# Replacements in a nanobody modelled against a 5'-deoxynucleotidase

An arginine projecting from a helix marked the site on the target, a 5'-deoxynucleotidase from Nitrososphaerota. It stood at the edge of a patch of leucines and alanines bordered by other charged residues. All structures were computed, and each change in binding reflects how a predictive model rated the variant's interface, with nothing measured.

Target sequence: MTLNSFRGGVRSLKEALAKFYEAILGLKRLRRAGWLRYGVREPESVAAHSYAVALLSILLADLRGLDVAEVARMALIHDLPEAVIGDLTPEQKRREVKRVSEKELEAIADLAKSLPEKAASRYLQAWRSYAEGLSSAARLVRDVDKLEMGLQAIHYIRSGSRSAIDIYKSALKQIKDPELKRILESLGKDLA

Starting nanobody: EVQLVESGGGLVQAGGSLRLFCAASGFTVSSYPMAWLRQAPGKRREWVALIVDEKITDYADSVKDRFTISRDNAKNTVSLQMNSLKPEDTAIYFCARLGRGEGILWGQGTQVTVSS

The predicted pose of the binder on its target:
Amino acid sequence: MTLNSFRGGVRSLKEALAKFYEAILGLKRLRRAGWLRYGVREPESVAAHSYAVALLSILLADLRGLDVAEVARMALIHDLPEAVIGDLTPEQKRREVKRVSEKELEAIADLAKSLPEKAASRYLQAWRSYAEGLSSAARLVRDVDKLEMGLQAIHYIRSGSRSAIDIYKSALKQIKDPELKRILESLGKDLA
Amino acid sequence: EVQLVESGGGLVQAGGSLRLFCAASGFTVSSYPMAWLRQAPGKRREWVALIVDEKITDYADSVKDRFTISRDNAKNTVSLQMNSLKPEDTAIYFCARLGRGEGILWGQGTQVTVSS
């Protein structure tokens, strides 16, 4: 592969990396603000959350024989639209579902426009699969997103933010995978 | 003035085909990701097809392999070829310009009705 094969398209590698890093930097700076109302004064960043979701998803994909590359890509990019929209609480997302989903589409489409063709197609497909939630990889990543929220809540509760128990219970309720649900329940058994 | 105007909607029998057109003025369609979305009665608006570039398209699973989005840069239009239409495809179809943080530009929509 020559350097010209990469520079001949609509988007240069330089433009792609700059745009992608802007989104990453946004996620690093964006706080998971939903934790504030549960007494968590310094909530994790969205990037920290996404990292944890990705690593847990990779582990589970390895153990279950799922495609690790597909799972990792999906988990790492699922919150990239939040760099534009901000991190909304579940209540805010439910109230604004039409505007939120359209803003998410706009954000990911804008990012894809700045990427080389091969990467753009893969990331669009990964985001669409995550949003629809129908594939085995998408179902896993969506459940791990809730598992990570529940595990984070356990940590915050043990650190003194007792009202975060509501988030733990919400996460436990939302997980559909029975194995992951049992694991979260077991890890949180001493919180009552 | 920047606007999108959809055309080509109408009544069609199940199994039939229809082609929607979206004419853009005041901007170049190739500079933006363009999409078709639809809204059935009582339902939220959902995306249907996306074109970021001629080689970069994507579709909702419900329309994949039946619908094709394309654009004509010379005429500054985006189109949606809809084949093997089903009653569940009945909706108002909107053309949309995405991207660049300027907010989504919408057309007024065109009605597609698929009779059984």

Numbering is sequential along each chain and follows no antibody scheme. The arginine, target Arg128, lay against binder Trp47 and formed salt bridges with binder Asp58 and Asp61. Each candidate was made from the working design, the best sequence up to that point, and compared with it.

1. Asp53Thr replaced a CDR2 aspartate that formed a salt bridge with target Arg11. Predicted binding was weaker, and the replacement was dropped. No reliable pose emerged, but a neutral threonine cannot keep the ion pair, which may explain the cost in this background.

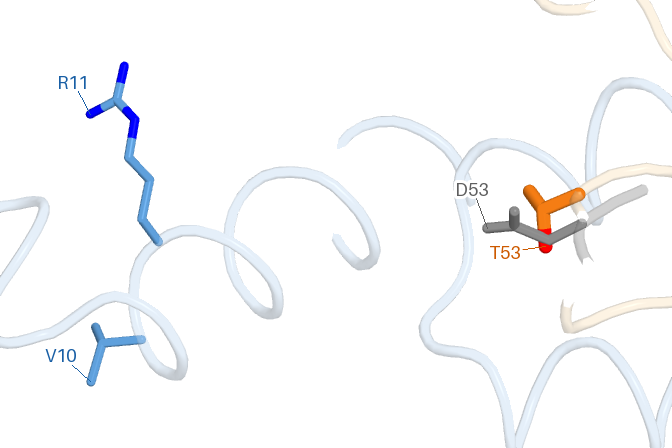
Asp53Thr is shown near target Val10 and Arg11, with the old side chain gray, the new one orange and target residues blue. Each close-up shows one of several predicted models, with close polar atoms joined by dashes; some don't hold up in repeat predictions, and the text doesn't count them.

2. Pro33Tyr changed a CDR1 proline that rested against target Ala109 and Lys113. The candidate scored far below the working design and was set aside. Its placement was uncertain; a large aromatic ring probably lacked room so close to the helix.

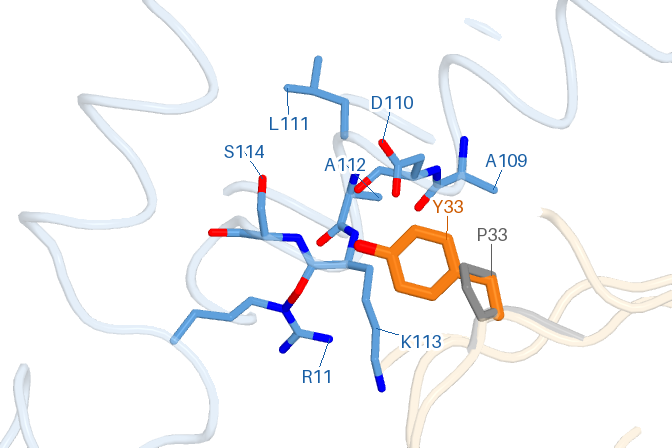
Pro33Tyr is overlaid on the earlier pose, beside target Ala109, Asp110 and Lys113.

3. Val52Leu lengthened a CDR2 residue that touched target Ala112 and Lys113 and made a backbone hydrogen bond to the lysine. Computed binding went down sharply, and valine was kept. The new contacts could not be assigned, although the result suggested a space too shallow for an extra carbon.

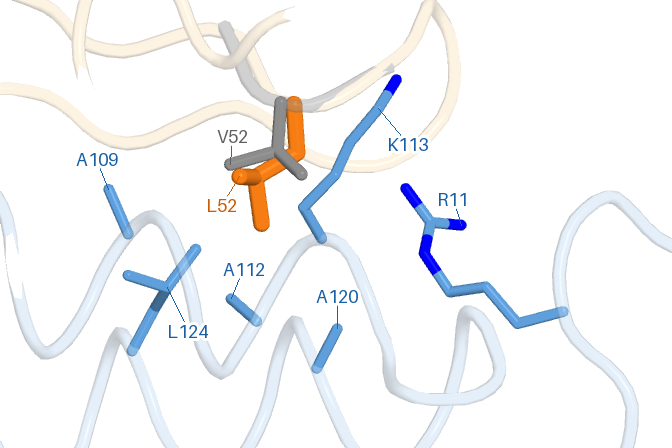
Val52Leu is superimposed on the earlier pose, near target Ala112, Lys113, Ala120 and Leu124.

4. Leu98Gly removed a CDR3 side chain that lay against target Leu105 and Glu106. The change was computed to be strongly unfavorable and was discarded. No dependable pose was found. Glycine presumably left nonpolar surface uncovered and may also have loosened the loop.

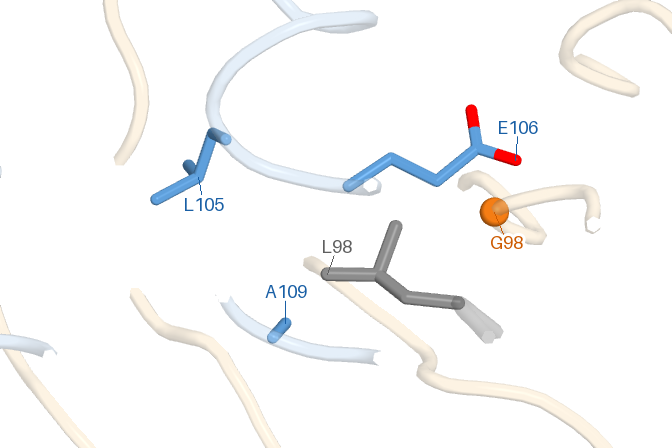
Leu98Gly is shown with target Leu105, Glu106 and Ala109.

5. Asp58Pro replaced the CDR2 aspartate that leaned on target Arg128 and paired with its charge. Predicted binding was much weaker, so aspartate stayed. The complex was poorly defined. Proline offers neither a charge nor a backbone amide hydrogen, so both a lost salt bridge and a distorted strand were plausible causes.

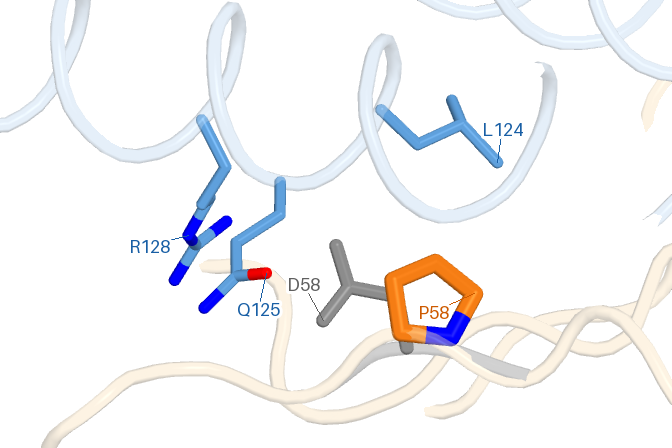
Asp58Pro is shown with target Leu124, Gln125 and Arg128.

6. Lys55Arg exchanged a CDR2 lysine that contacted target Glu117. The candidate scored below the working design and was not retained. It gave no trustworthy pose, and with the positive charge preserved, the earlier contacts did not explain the loss.

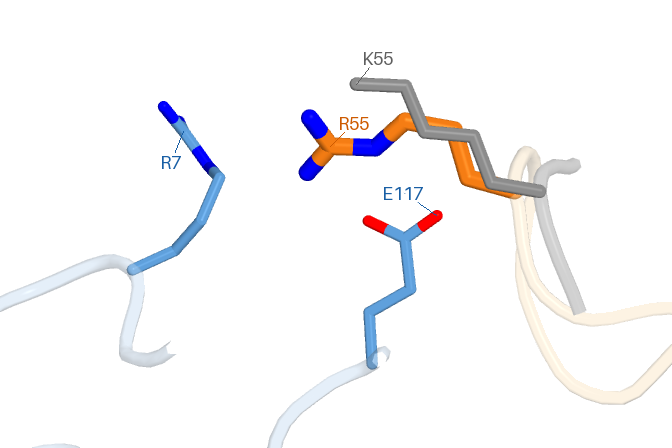
Lys55Arg appears alongside target Arg7 and Glu117.

7. Leu50Ile + Ile56Phe + Arg100Glu altered CDR2 and CDR3. Leu50 had touched target Ala109 and Leu124, Ile56 had touched target Glu117 and Ala120, and Arg100 had shared a backbone hydrogen bond with target Asp110. Computed binding fell steeply, and none was kept. Without a reliable pose, the cause remained open: altered branching at 50, crowding at 56 or repulsion between the new glutamate and target Asp110 could each have contributed.

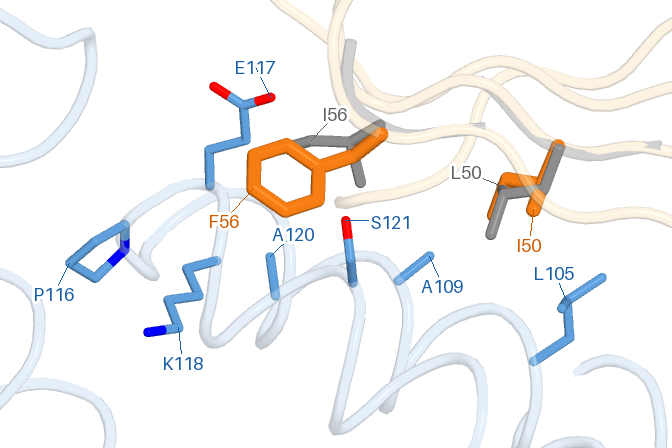
Ile56Phe and Leu50Ile are overlaid on the earlier pose, near target Leu105, Ala109, Glu117 and Ala120.

8. Val52Tyr + Lys55Asn + Arg100Tyr replaced the valine against target Ala112 and Lys113, the lysine against target Glu117 and the arginine beside target Asp110. This candidate scored far below the working design and was rejected. Its contacts were unresolved. Crowding at 52 would agree with the leucine result, but the three effects could not be separated.

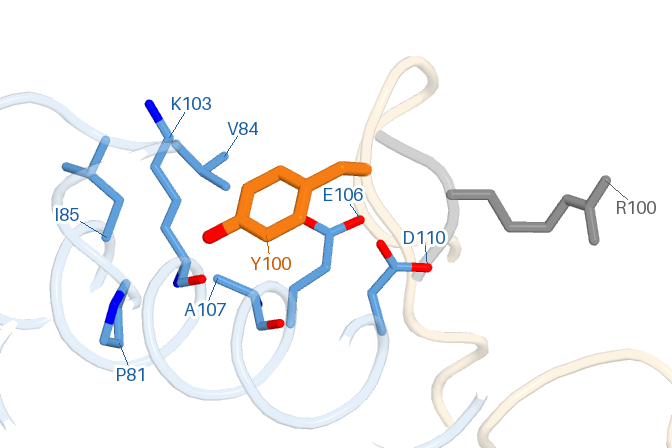
Arg100Tyr is laid onto the earlier pose, near target Val84, Ile85, Glu106 and Asp110.

9. Pro33Leu put an aliphatic side chain in place of the proline against target Ala109 and Lys113. Predicted binding was weaker, and proline remained. The pose was again uncertain. Leucine cost less than tyrosine had, consistent with a penalty that grew with size, though proline's rigidity may also have mattered.

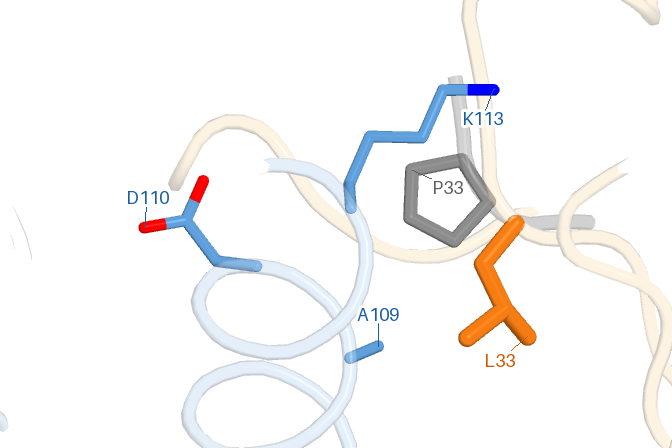
Pro33Leu is shown with target Ala109, Asp110 and Lys113.

10. Gly99Phe added a ring to a CDR3 residue whose backbone was hydrogen bonded to target Glu106. The replacement was computed to be unfavorable and was dropped. No clear arrangement emerged; glycine may have allowed a close approach or a backbone turn that phenylalanine hindered.

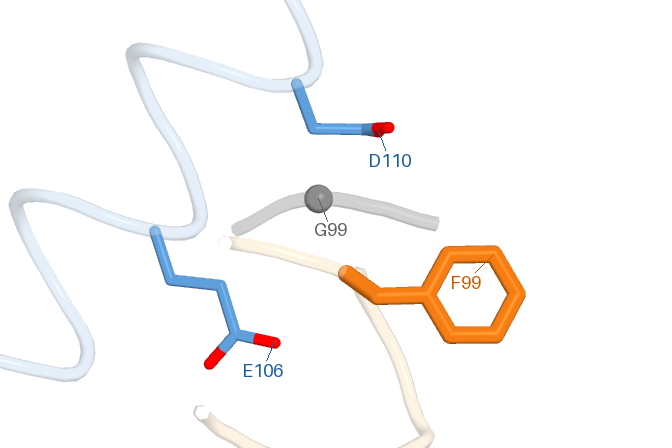
Gly99Phe is shown beside target Glu106 and Asp110.

11. Asp53Thr + Asp58Glu + Arg100Ser changed the aspartates paired with target Arg11 and Arg128, respectively, and the arginine that shared a backbone hydrogen bond with target Asp110. Computed binding went up, and the candidate became the working design. Glu58 kept the salt bridge and packing with target Arg128 and also reached target Leu124 and Gln125. Thr53 only grazed target Glu117, and Ser100 had no consistent partner. Binder Ser30 and Val52 lost their backbone hydrogen bonds to target Lys113, and binder Ile56 lost contact with target Ala120. Glutamate's longer reach may have outweighed these losses, but no candidate isolated it, and Asp53Thr alone had been unfavorable, so the gain could be assigned only to the combination.

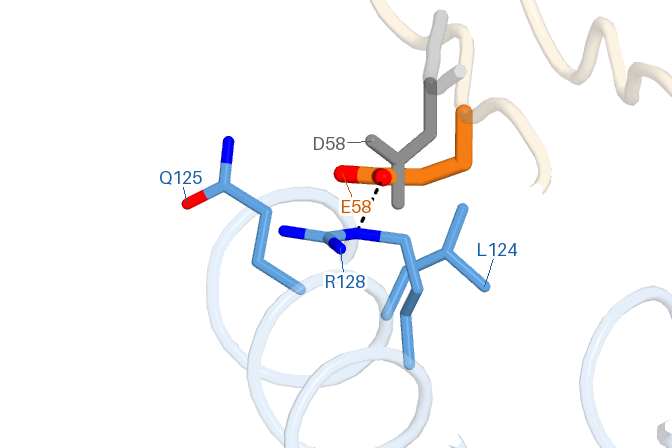
Asp58Glu is shown with target Leu124, Gln125 and Arg128.

12. Val52Asp introduced a charge where valine still sat against target Ala112 and Lys113. Predicted binding was far weaker, and valine was retained. The candidate could not be placed reliably. Despite the nearby lysine, stripping water from a carboxylate was probably costly in a spot suited to a small nonpolar group.

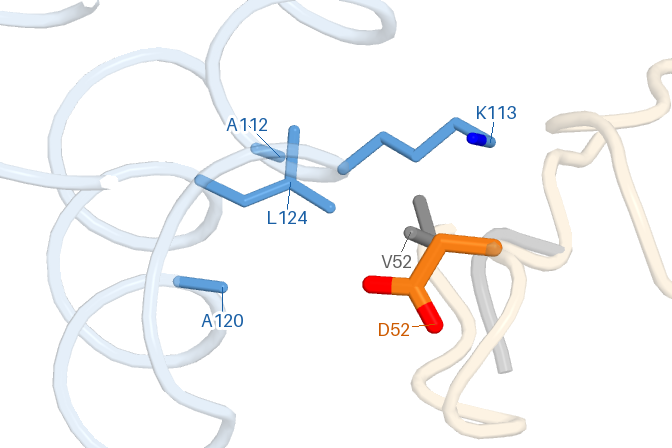
Val52Asp is superimposed on the earlier pose, among target Ala112, Lys113, Ala120 and Leu124.

13. Val29Phe enlarged a CDR1 residue that had no persistent contact with the target. The candidate scored above the working design and took its place. Phe29 made no lasting contact either, but binder Leu37 now met target Leu105, and the backbone of binder Gly99 gained a hydrogen bond to target Lys113. The effect was presumably indirect, perhaps through packing within the nanobody that adjusted its binding face.

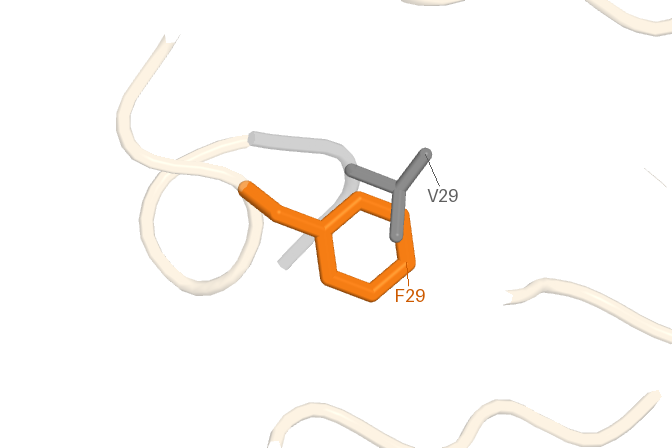
Val29Phe is shown with no target residue near enough to be drawn.

14. Pro33Asn + Glu58Asp + Glu102Asp changed the proline against target Ala109 and Lys113, the glutamate touching target Leu124 and paired with target Arg128, and a CDR3 glutamate without a regular partner. Computed binding dropped markedly, and all three were discarded. No dependable pose was obtained. The other results at 33 made loss of proline a likely contributor, and shorter reach at 58 may have added to it.

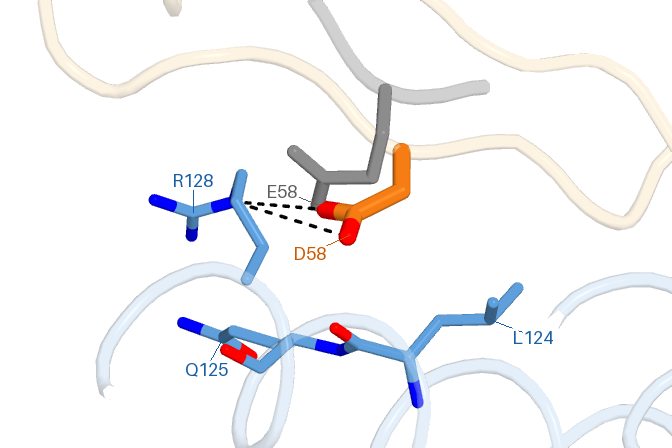
Glu58Asp appears with target Leu124, Gln125 and Arg128.

15. Leu98Ser placed a small polar residue where leucine now contacted target Leu105 and Ala109. The change was computed to be highly unfavorable, and leucine stayed. The new contacts were uncertain, but serine, like glycine, probably failed to cover this hydrophobic part of the helix.

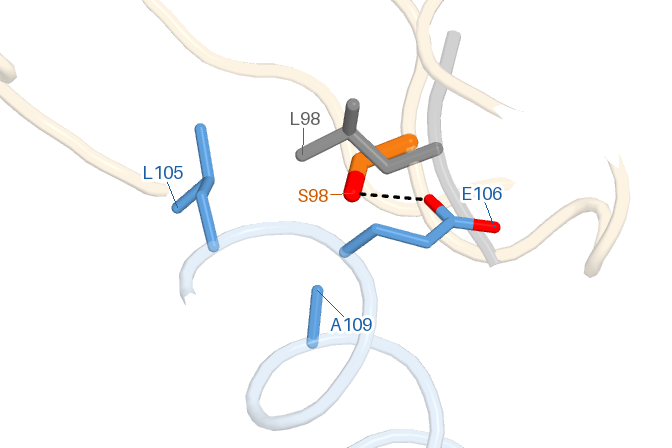
Leu98Ser is shown with target Leu105, Glu106 and Ala109.

16. Ile56Val removed one carbon from a CDR2 side chain that touched target Glu117. Predicted binding was stronger, and the replacement was kept. Val56 contacted both Glu117 and Ala120 of the target, while binder Thr53 now rested against that glutamate and hydrogen bonded to it. The smaller side chain may have let the loop settle closer to the helix.

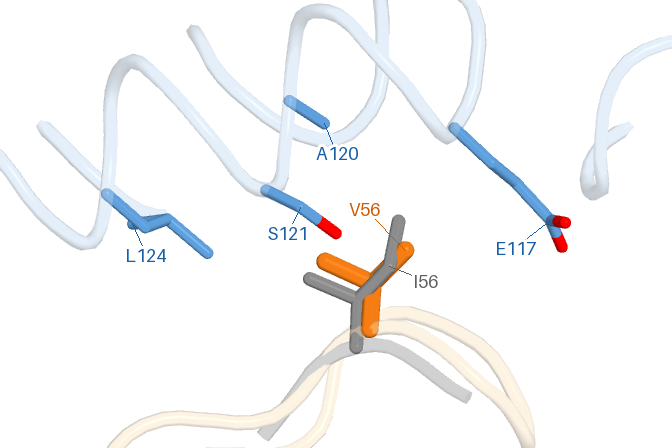
Ile56Val is shown with target Glu117, Ala120, Ser121 and Leu124.

The best design overall was candidate 16, carrying Val29Phe + Asp53Thr + Ile56Val + Asp58Glu + Arg100Ser. Its predicted binding was far stronger than that of the starting nanobody, although confidence in the modelled interface was moderate.

Final nanobody: EVQLVESGGGLVQAGGSLRLFCAASGFTFSSYPMAWLRQAPGKRREWVALIVTEKVTEYADSVKDRFTISRDNAKNTVSLQMNSLKPEDTAIYFCARLGSGEGILWGQGTQVTVSS

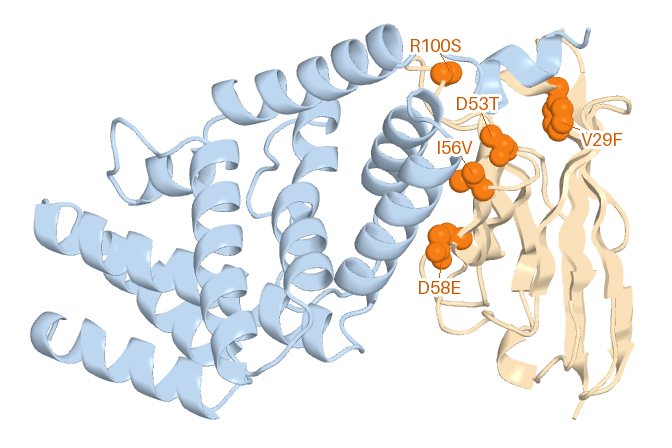
The final complex is shown with the target pale blue, the binder pale orange and the side chains that differ from the start as orange spheres.

Against this target, the predictions favored closely fitted nonpolar side chains over the helical patch: binder Leu98 on target Leu105 and Ala109, binder Pro33 on target Ala109 and Lys113, and binder Val52 on target Ala112 and Lys113. Binder Leu37, Trp47 and Leu50 extended this surface, and binder Arg45 paired with target Glu102, though none of these four was tested alone. Glycine was preferred to phenylalanine at 99, where the backbone bonded to target Glu106 and Lys113.

Around the patch, the predictions favored valine at 56 and lysine at 55 beside target Glu117, with phenylalanine at 29 away from the interface. Glutamate at 58, paired with target Arg128, was favored as part of a set with Thr53 and Ser100. The changes they argued against were added bulk at 33, 52 or 99, a negative charge at 52, proline at 58, and a small residue in place of the leucine at 98.